Shaping an antibody against an ABM domain-containing protein

We start with an antibody Fv set against a largely helical face of its target, an ABM domain-containing protein.

The target sequence: MTITVNILYQGEGEKAHLFADEMVSSGLVYKIRQQSGNLRYEYFVPLDNQQAILLIDEWENQEAIDIHHKSPMMTKIAELREKYQLRLKVTRYQQID

The starting design: VH: QVQLQESGPGLVKPSETLSLTCTVSGFSISNQIFHWVRQAPGKGLEWLGVIISEDIVNYNTPFTSRLTISVDTSKNQFSLKLSSVTAADTAVYYCARMFGMAFHHWGQGTLVTVSS VL: EIVLTQSPDFQSVTPKEKVTITCRASQSVENGLHWYQQKPDQSPKLLIKHASTLVSGIPSRFSGSGSGTDFTLTINSLEAEDAATYYCQQFFHPPITFGQGTKLEIK

Predicted starting complex, target first:
């Protein structure tokens, strides 16, 4: 059963955007997309909160998410979140139909 | 207000090392992401690589053995070295700043000709 | 590597006409496609980011559309100053790649 995780990143000034640029430019996003069970890993700018960055992160099932969370990539992601001093709002969804 | 300026020798001999510097003005290069892109005469754009910090670089695959990108934050500069050049490396070289996964700021470009 | 194929390679155009340039990606890049304008002896200039978002300061006659593999840049009423080469670019999959370019000239 597909699970979608929305992560809203908020930081001062351009920090959320710089975080996303570094995630992409470092190749980390590409490695995440190659992980088994990843269906989507994509950044968006909210129209009414343009300092923020929304991640839409979609996985085949909870097991795929659990494997991702144990990976060395999560250590690097945590370091980047701290570097840019970001706040996160995480919301999980399950596909209907 | 943000300006990028490439500088370096316009002529390099085959088998030698091409060396360029991008000088940034209007803001600090700390925590900013800069790329090198080149364009052979009459041809399209080719991405060379990115530097994020002194420790983090990514190079386009054909260049991994020849390309070094570095940063000097005290001078607000970043640099490119391409070793073992041939005529195929003749191009206009651009430095560019990434924001929002696109290149918002470009230098004016500098032509490097590889010829004996 | 994602190959971006633009069409046409070259087009001779009349002012005030509507001009359409296409870019096709060899695999889906979702909305991660950007458009640049390059005039002779100048640096590229960003026009459209994320397929359809017009960059601040770019005239409203420029628009972008598409997602996935098929993208379009439209100039609704061409002006003489729009004579240039246009490039699409993706950064959905490394390495960053550009289309081969579309050159517009004024008749």
């Amino acid at each position: 059963m597909t699970i979608t995780v929305n992560i809203l990143y908020q930081g001062e000034g351009e920090k959320a955007h710089l975080f996303a640029d570094e995630m992409v430019s470092s190749g980390l996003v590409y490695k995440i997309r190659q992980q088994s069970g990843n269906l989507r890993y994509e950044y968006f700018v909210p129209l009414d909160n343009q300092q923020a960055i929304l991640l839409i992160d979609e996985w085949e099932n909870q097991e795929a998410i659990d494997i991702h969370h144990k990976s060395p990539m999560m250590t690097k992601i945590a370091e980047l979140r701290e570097k840019y001093q970001l706040r996160l709002k995480v919301t999980r969804y399950q596909q209907i139909d | 207000q943000v300006q990028l300026q490439e500088s370096g020798p316009g002529l390099v001999k085959p088998s030698e090392t091409l060396s360029l510097t991008c000088t940034v003005s209007g803001f600090s290069i700390s925590n900013q992401i800069f790329h090198w892109v080149r364009q052979a005469p009459g041809k399209g754009l080719e991405w060379l690589g990115v530097i994020i910090s002194e420790d983090i670089v990514n190079y386009n695959t054909p260049f991994t053995s020849r390309l070094t990108i570095s940063v000097d934050t005290s001078k607000n500069q970043f640099s490119l070295k391409l070793s073992s050049v041939t005529a195929a490396d003749t191009a206009v070289y651009y430095c560019a700043r990434m924001f929002g996964m696109a290149f918002h700021h470009w230098g004016q470009g500098t032509l490097v000709t590889v010829s004996s | 590597e994602i190959v971006l194929t633009q069409s046409p390679d070259f087009q001779s155009v009349t002012p005030k006409e509507k001009v359409t340039i296409t870019c096709r990606a060899s695999q889906s890049v979702e909305n991660g496609l950007h458009w640049y304008q390059q005039k002779p002896d100048q640096s590229p200039k960003l026009l459209i980011k994320h397929a359809s978002t017009l960059v601040s300061g770019i005239p409203s006659r420029f628009s972008g559309s598409g997602s996935g593999t098929d993208f379009t840049l439209t100039i609704n009423s061409l002006e003489a100053e729009d004579a240039a080469t246009y490039y699409c670019q993706q950064f959905f999959h490394p390495p960053i790649t550009f289309g081969q370019g579309t050159k517009l000239e004024i008749k």

Every structure and outcome here is a computed prediction about the interface, and none is measured. Residues are numbered sequentially along each chain; antibody residues carry VH or VL, and unmarked residues belong to the target.

CDR-H3 lies along the stretch from E14 to V24, where VH R97 forms a salt bridge with E14 and VH G100 and VH M101 make backbone hydrogen bonds to D21. VH I33 and VH I52 rest against E22 and its neighbours, while CDR-L3 covers V24, S25, Y30 and R33. Each candidate is built on, and compared with, the best design so far, the incumbent.

Do VH F99Y and VL F91Y together make a stronger binder or a weaker one? Neither; predicted binding is equivalent, and the starting design stays. Each ring gains a hydroxyl. VH Y99 keeps E14 and H17 but leaves L18, VL Y91 loses S25 and only grazes V24, and VH I33 slips off S25. The contacts do not explain why this thinner packing costs so little.

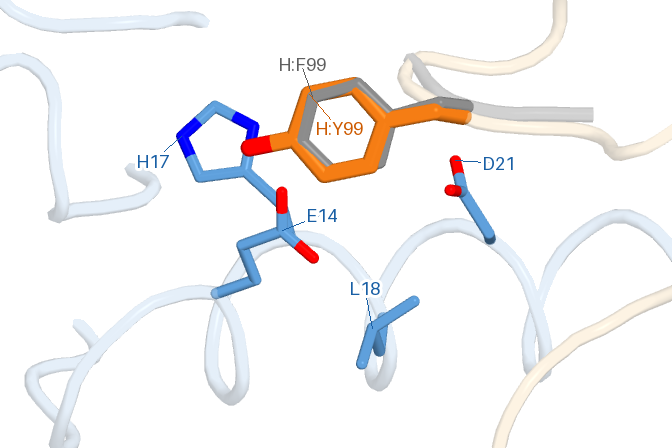
VH F99Y beside E14, H17, L18 and D21, with the old side chain gray, the new one orange and target residues blue. Dashes in these pictures mark polar contacts in a single prediction; only those that persist from model to model count as bonds in the text.

Would VH I52F count as an affinity-maturing mutation? Yes, predicted affinity rises, and this becomes the incumbent. In CDR-H2, phenylalanine meets E22, S25 and S26 just as isoleucine does, but its flat ring probably covers that helical surface more fully. Elsewhere, VL P94 gains G27 and VH I33 loses S25.

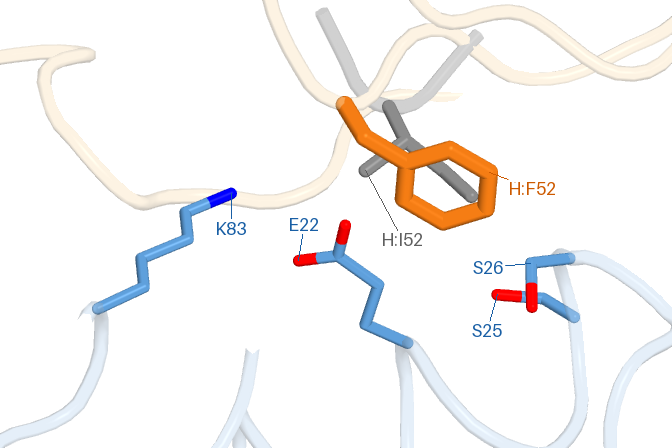
VH I52F with E22, S25, S26 and K83.

Is the candidate with VH N31Q, VH I33K and VL N31R an improvement? No, it is predicted to be a long step backward, with no dependable bound structure. In the incumbent, both asparagines are peripheral, whereas VH I33 in CDR-H1 presses against D21 and E22. Lysine might seem suited to those acids, but burying a charge can cost more than pairing repays. Still, no single mutation can be blamed.

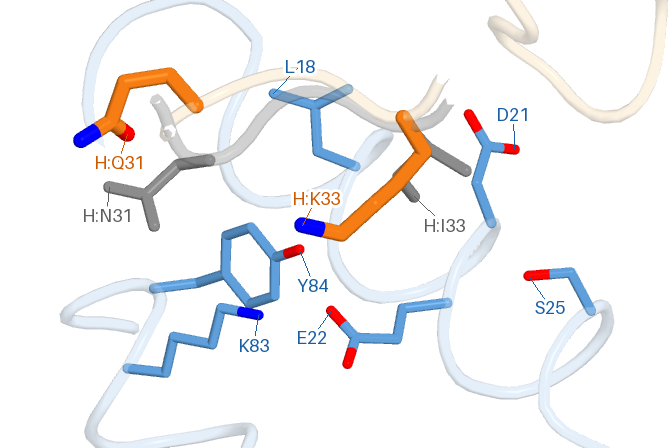
VH I33K and VH N31Q with L18, D21, E22, K83 and Y84.

Do VH F99L and VL F92Y turn this into a better or a worse binder? Neither; modelled binding stays comparable, so the incumbent holds. VH L99 keeps E14 and trades H17 for L18, suggesting that a ring is dispensable here. VL Y92 preserves both the packing and the backbone hydrogen bond with R33.

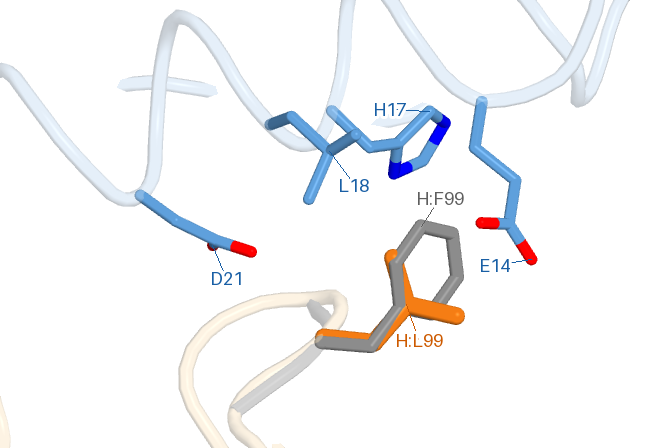
VH F99L among E14, H17, L18 and D21.

Which better describes VH F52W, stronger than the incumbent or weaker? Far weaker, by prediction, and its placement is uncertain. Phenylalanine lies against E22, S25 and S26, and tryptophan's larger double ring may simply exceed the space there.

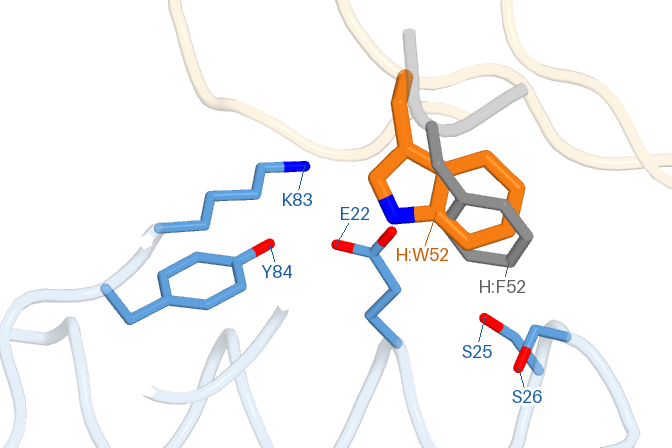
VH F52W with E22, S25, S26, K83 and Y84.

Would VH N31Y, VH M101W and VL H93F mature affinity? No, predicted affinity erodes sharply, and no reliable pose emerges. In the incumbent, VH N31 sits at the rim, VL H93 leans on Y30, and VH M101 nestles against A20, V24 and Y43. Crowding by tryptophan at that central site is plausible, though the other mutations may contribute.

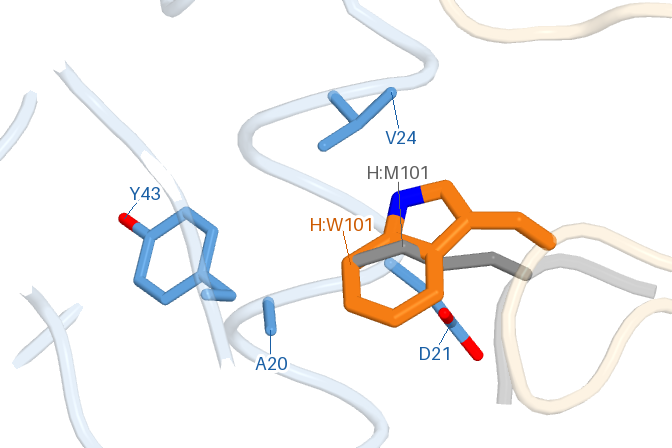
VH M101W with A20, D21, V24 and Y43.

Do VH G100V and VH M101F improve on the incumbent? No, predicted binding is on par, and neither is kept. Valine adds contact with H17, phenylalanine keeps methionine's partners while also resting on D21, and both retain their backbone hydrogen bonds to D21. The loop appears to accept larger side chains, but extra contact need not bring a gain.

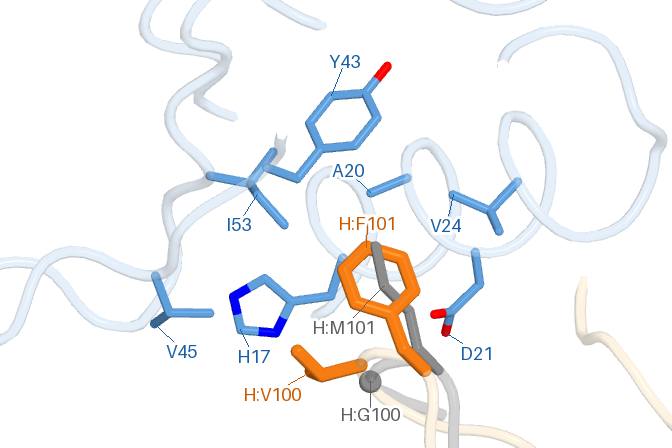
VH M101F and VH G100V near H17, A20, D21, V24 and Y43.

Is the binder better or worse with VH V50N and VH F52D? Much worse, in the prediction, which cannot settle on a bound arrangement. VH V50 only brushes S25 beforehand, while VH F52 covers E22, S25 and S26. Aspartate removes the ring and would put negative charge near E22, a likely liability, although it is not tested alone.

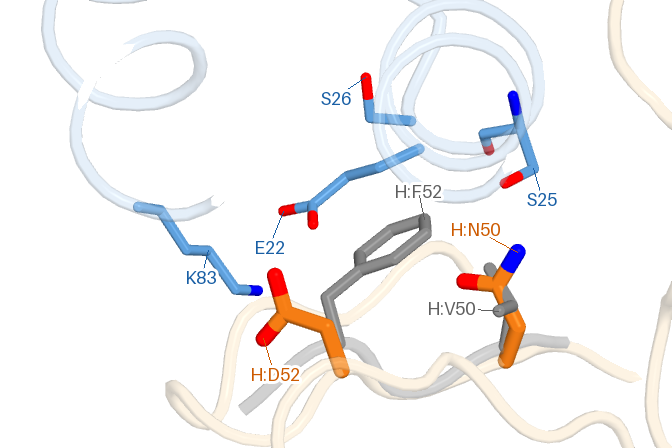
VH F52D and VH V50N, laid onto the earlier design's pose, with E22, S25, S26 and K83.

Do VH N31L and VL F91H give a stronger binder or a weaker one? A stronger one, as computed, and both enter the incumbent. Where asparagine skims L18, K83 and Y84, leucine settles against K83 and Y84, plausibly suiting the lysine's hydrocarbon stem and the tyrosine's ring. VL H91 merely brushes V24, giving up phenylalanine's packing on V24 and S25, and VH M101 loses Y43. Leucine offers the easier explanation, but the credit belongs to the pair.

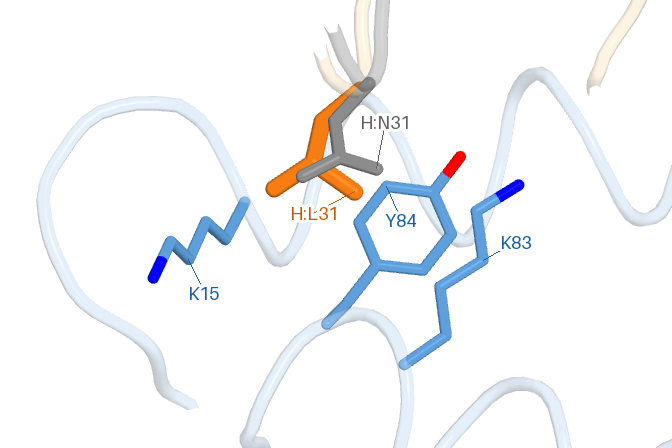
VH N31L with K15, K83 and Y84.

Is VL F92Y, on its own, affinity-maturing? No, predicted affinity stays flat, and phenylalanine remains. Tyrosine still lies against R33, although this time the backbone hydrogen bond is absent. Its hydroxyl seems to find nothing useful to do.

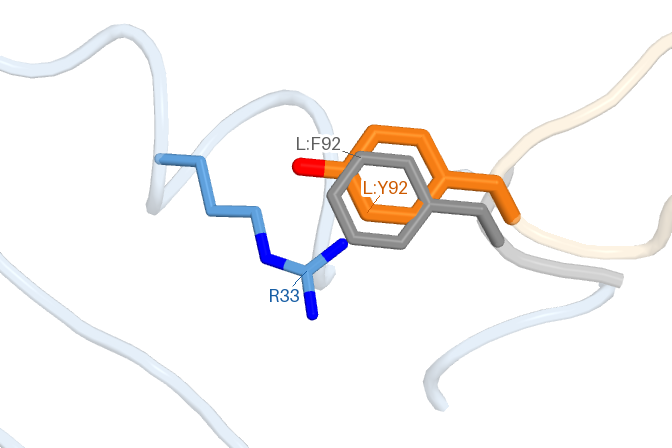
VL F92Y beside R33.

Are VH Q32F, VH M98G and VH F99Q a step forward? No, they are a large predicted step back, leaving the complex poorly defined. In the incumbent, VH Q32 grazes E14 and L18, VH M98 rests on D21, and VH F99 covers E14, H17 and L18. Lost packing and a glycine-loosened CDR-H3 could both matter, but we cannot separate the causes.

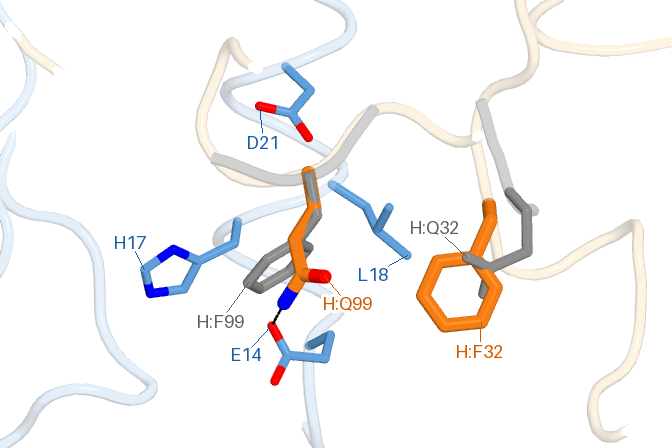
VH F99Q and VH Q32F with E14, H17, L18 and D21.

What about VH L31E, VH F99H and VH G100L: a better binder or a worse one? A better one, by prediction, and all three are carried forward. VH H99 gives up E14 and L18 but adds a hydrogen bond to its packing against H17. VH L100 reaches H17 and V45, apparently filling space that glycine leaves empty, and keeps the backbone bond to D21. VH E31 loses K83 and Y84 and just skims L18, so the gain plausibly comes from CDR-H3, though no candidate isolates it.

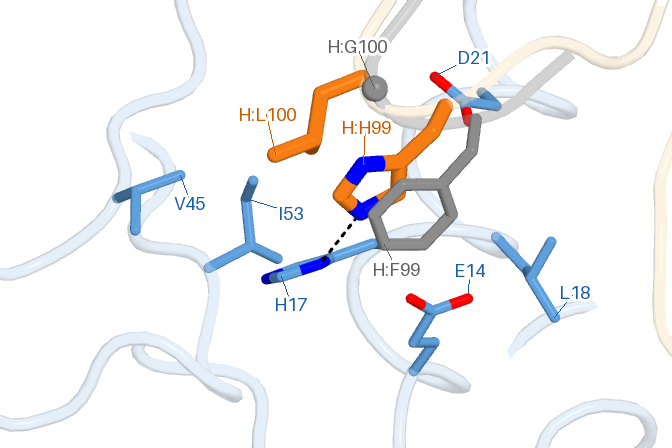
VH F99H and VH G100L with E14, H17, L18, D21 and V45.

Is VL H93N stronger or weaker than the incumbent? Neither; it is expected to bind equivalently and is set aside. Asparagine leans on Y30 as histidine does, suggesting that this contact needs no ring.

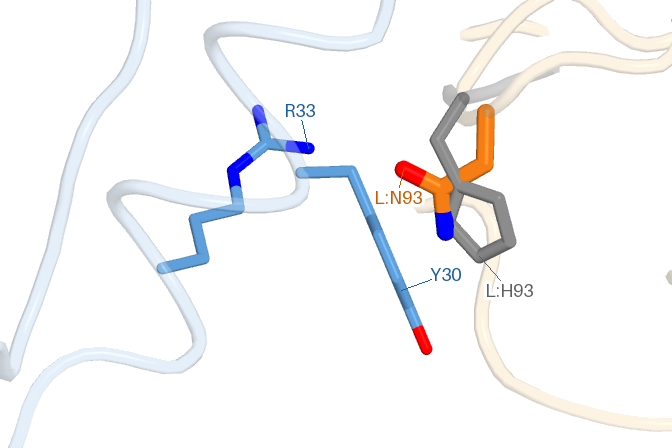
VL H93N with Y30 and R33.

Would VH M101L mature affinity? No, computed affinity is about level, and methionine stays. Leucine keeps D21 and V24, including the backbone bond to D21, but loses A20, while VL E30 gains contact with E42. Another moderately sized hydrophobic side chain seems to serve about as well.

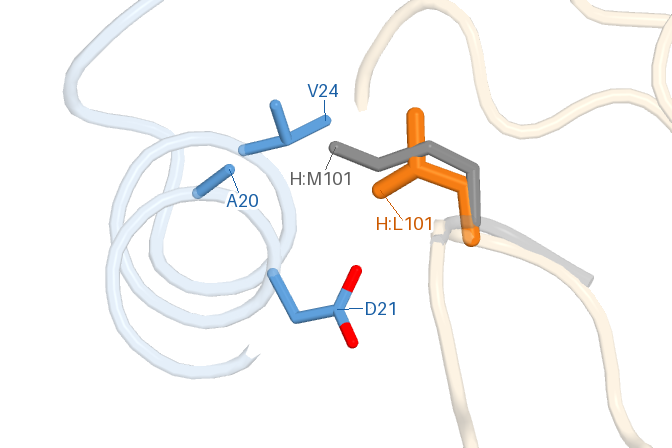
VH M101L with A20, D21 and V24.

Do VH Q32L, VH F52K and VH L100Q amount to an improvement? No, predicted binding falls steeply, and the new contacts cannot be trusted. VH Q32 is marginal in the incumbent, but VH F52 covers E22, S25 and S26, and VH L100 meets H17 and V45. Making both packing residues polar probably undermines the fit.

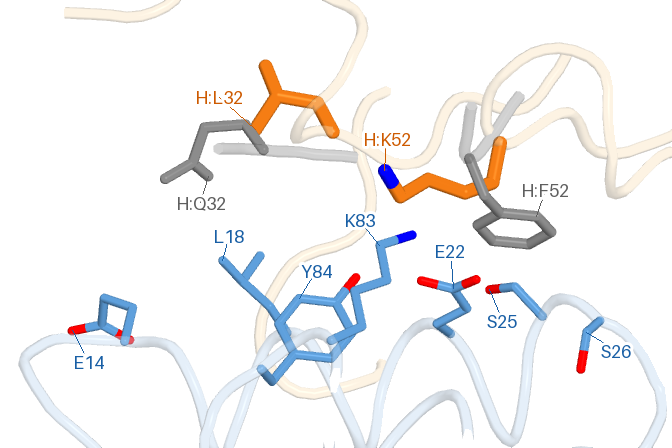
VH F52K and VH Q32L with E14, L18, E22, S25, S26 and K83.

Do VH F52K and VL H91W leave us with a better or a worse binder? A far worse one, as modelled. Lysine abandons E22, S25 and S26, loses the incumbent's backbone hydrogen bond to K83, and lies against Y84 with its charge near the like charge of K83. VL H91, which in this incumbent contacts V24 and S25 and hydrogen-bonds to S25, gives way to a tryptophan that keeps only V24. Packing elsewhere on L18, D21 and G27 is lost too. A new salt bridge from VH D55 to K83 and fresh contacts by VH V50 and VH I56 evidently fail to compensate.

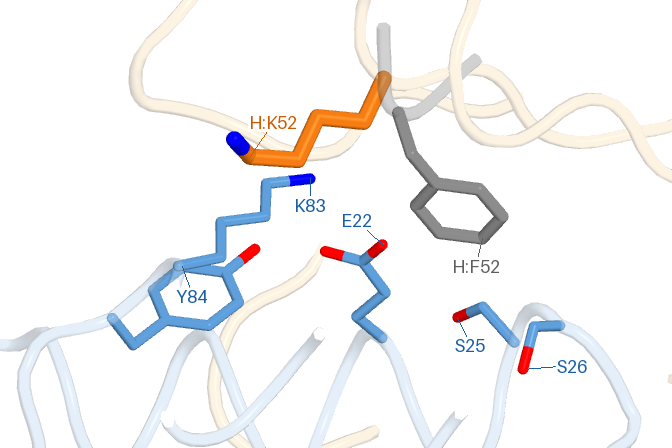
VH F52K with E22, S25, S26, K83 and Y84.

The best design overall therefore carries VH N31E, VH I52F, VH F99H, VH G100L and VL F91H. It is predicted to bind far better than the start, with a confidently modelled interface.

Its sequence: VH: QVQLQESGPGLVKPSETLSLTCTVSGFSISEQIFHWVRQAPGKGLEWLGVIFSEDIVNYNTPFTSRLTISVDTSKNQFSLKLSSVTAADTAVYYCARMHLMAFHHWGQGTLVTVSS VL: EIVLTQSPDFQSVTPKEKVTITCRASQSVENGLHWYQQKPDQSPKLLIKHASTLVSGIPSRFSGSGSGTDFTLTINSLEAEDAATYYCQQHFHPPITFGQGTKLEIK

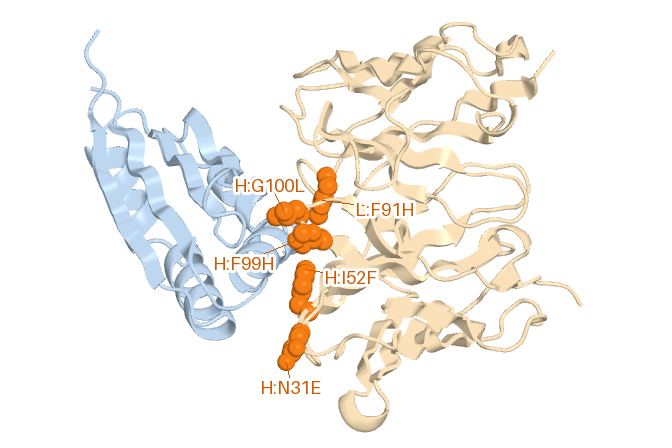
The whole final complex, with the target pale blue, the binder pale orange and side chains that differ from the start as orange spheres.

So what does this target want from a binder? The predictions favor a CDR-H3 that holds D21 through backbone hydrogen bonds at VH 100 and VH 101, with VH R97 paired to E14. They favor histidine at VH 99 together with leucine at VH 100 to engage H17 and V45, and a hydrophobic residue at VH 101 against V24, where methionine, leucine and phenylalanine all appear acceptable. The clearest single preference is phenylalanine at VH 52, across E22, S25 and S26. Histidine at VL 91 can hydrogen-bond to S25, while VL 92 tolerates either phenylalanine or tyrosine against R33, and VL 93 histidine or asparagine against Y30. The best choice at VH 31 remains unsettled.

The predictions argue against tryptophan at VH 52 and, from combined mutations only, against either charge there, lysine at VH 33, tryptophan at VH 101 or VL 91, and stripping the packing side chains from CDR-H3. Overall, they favor snug, moderately sized side chains along the helix, with polar groups placed where a partner can meet them.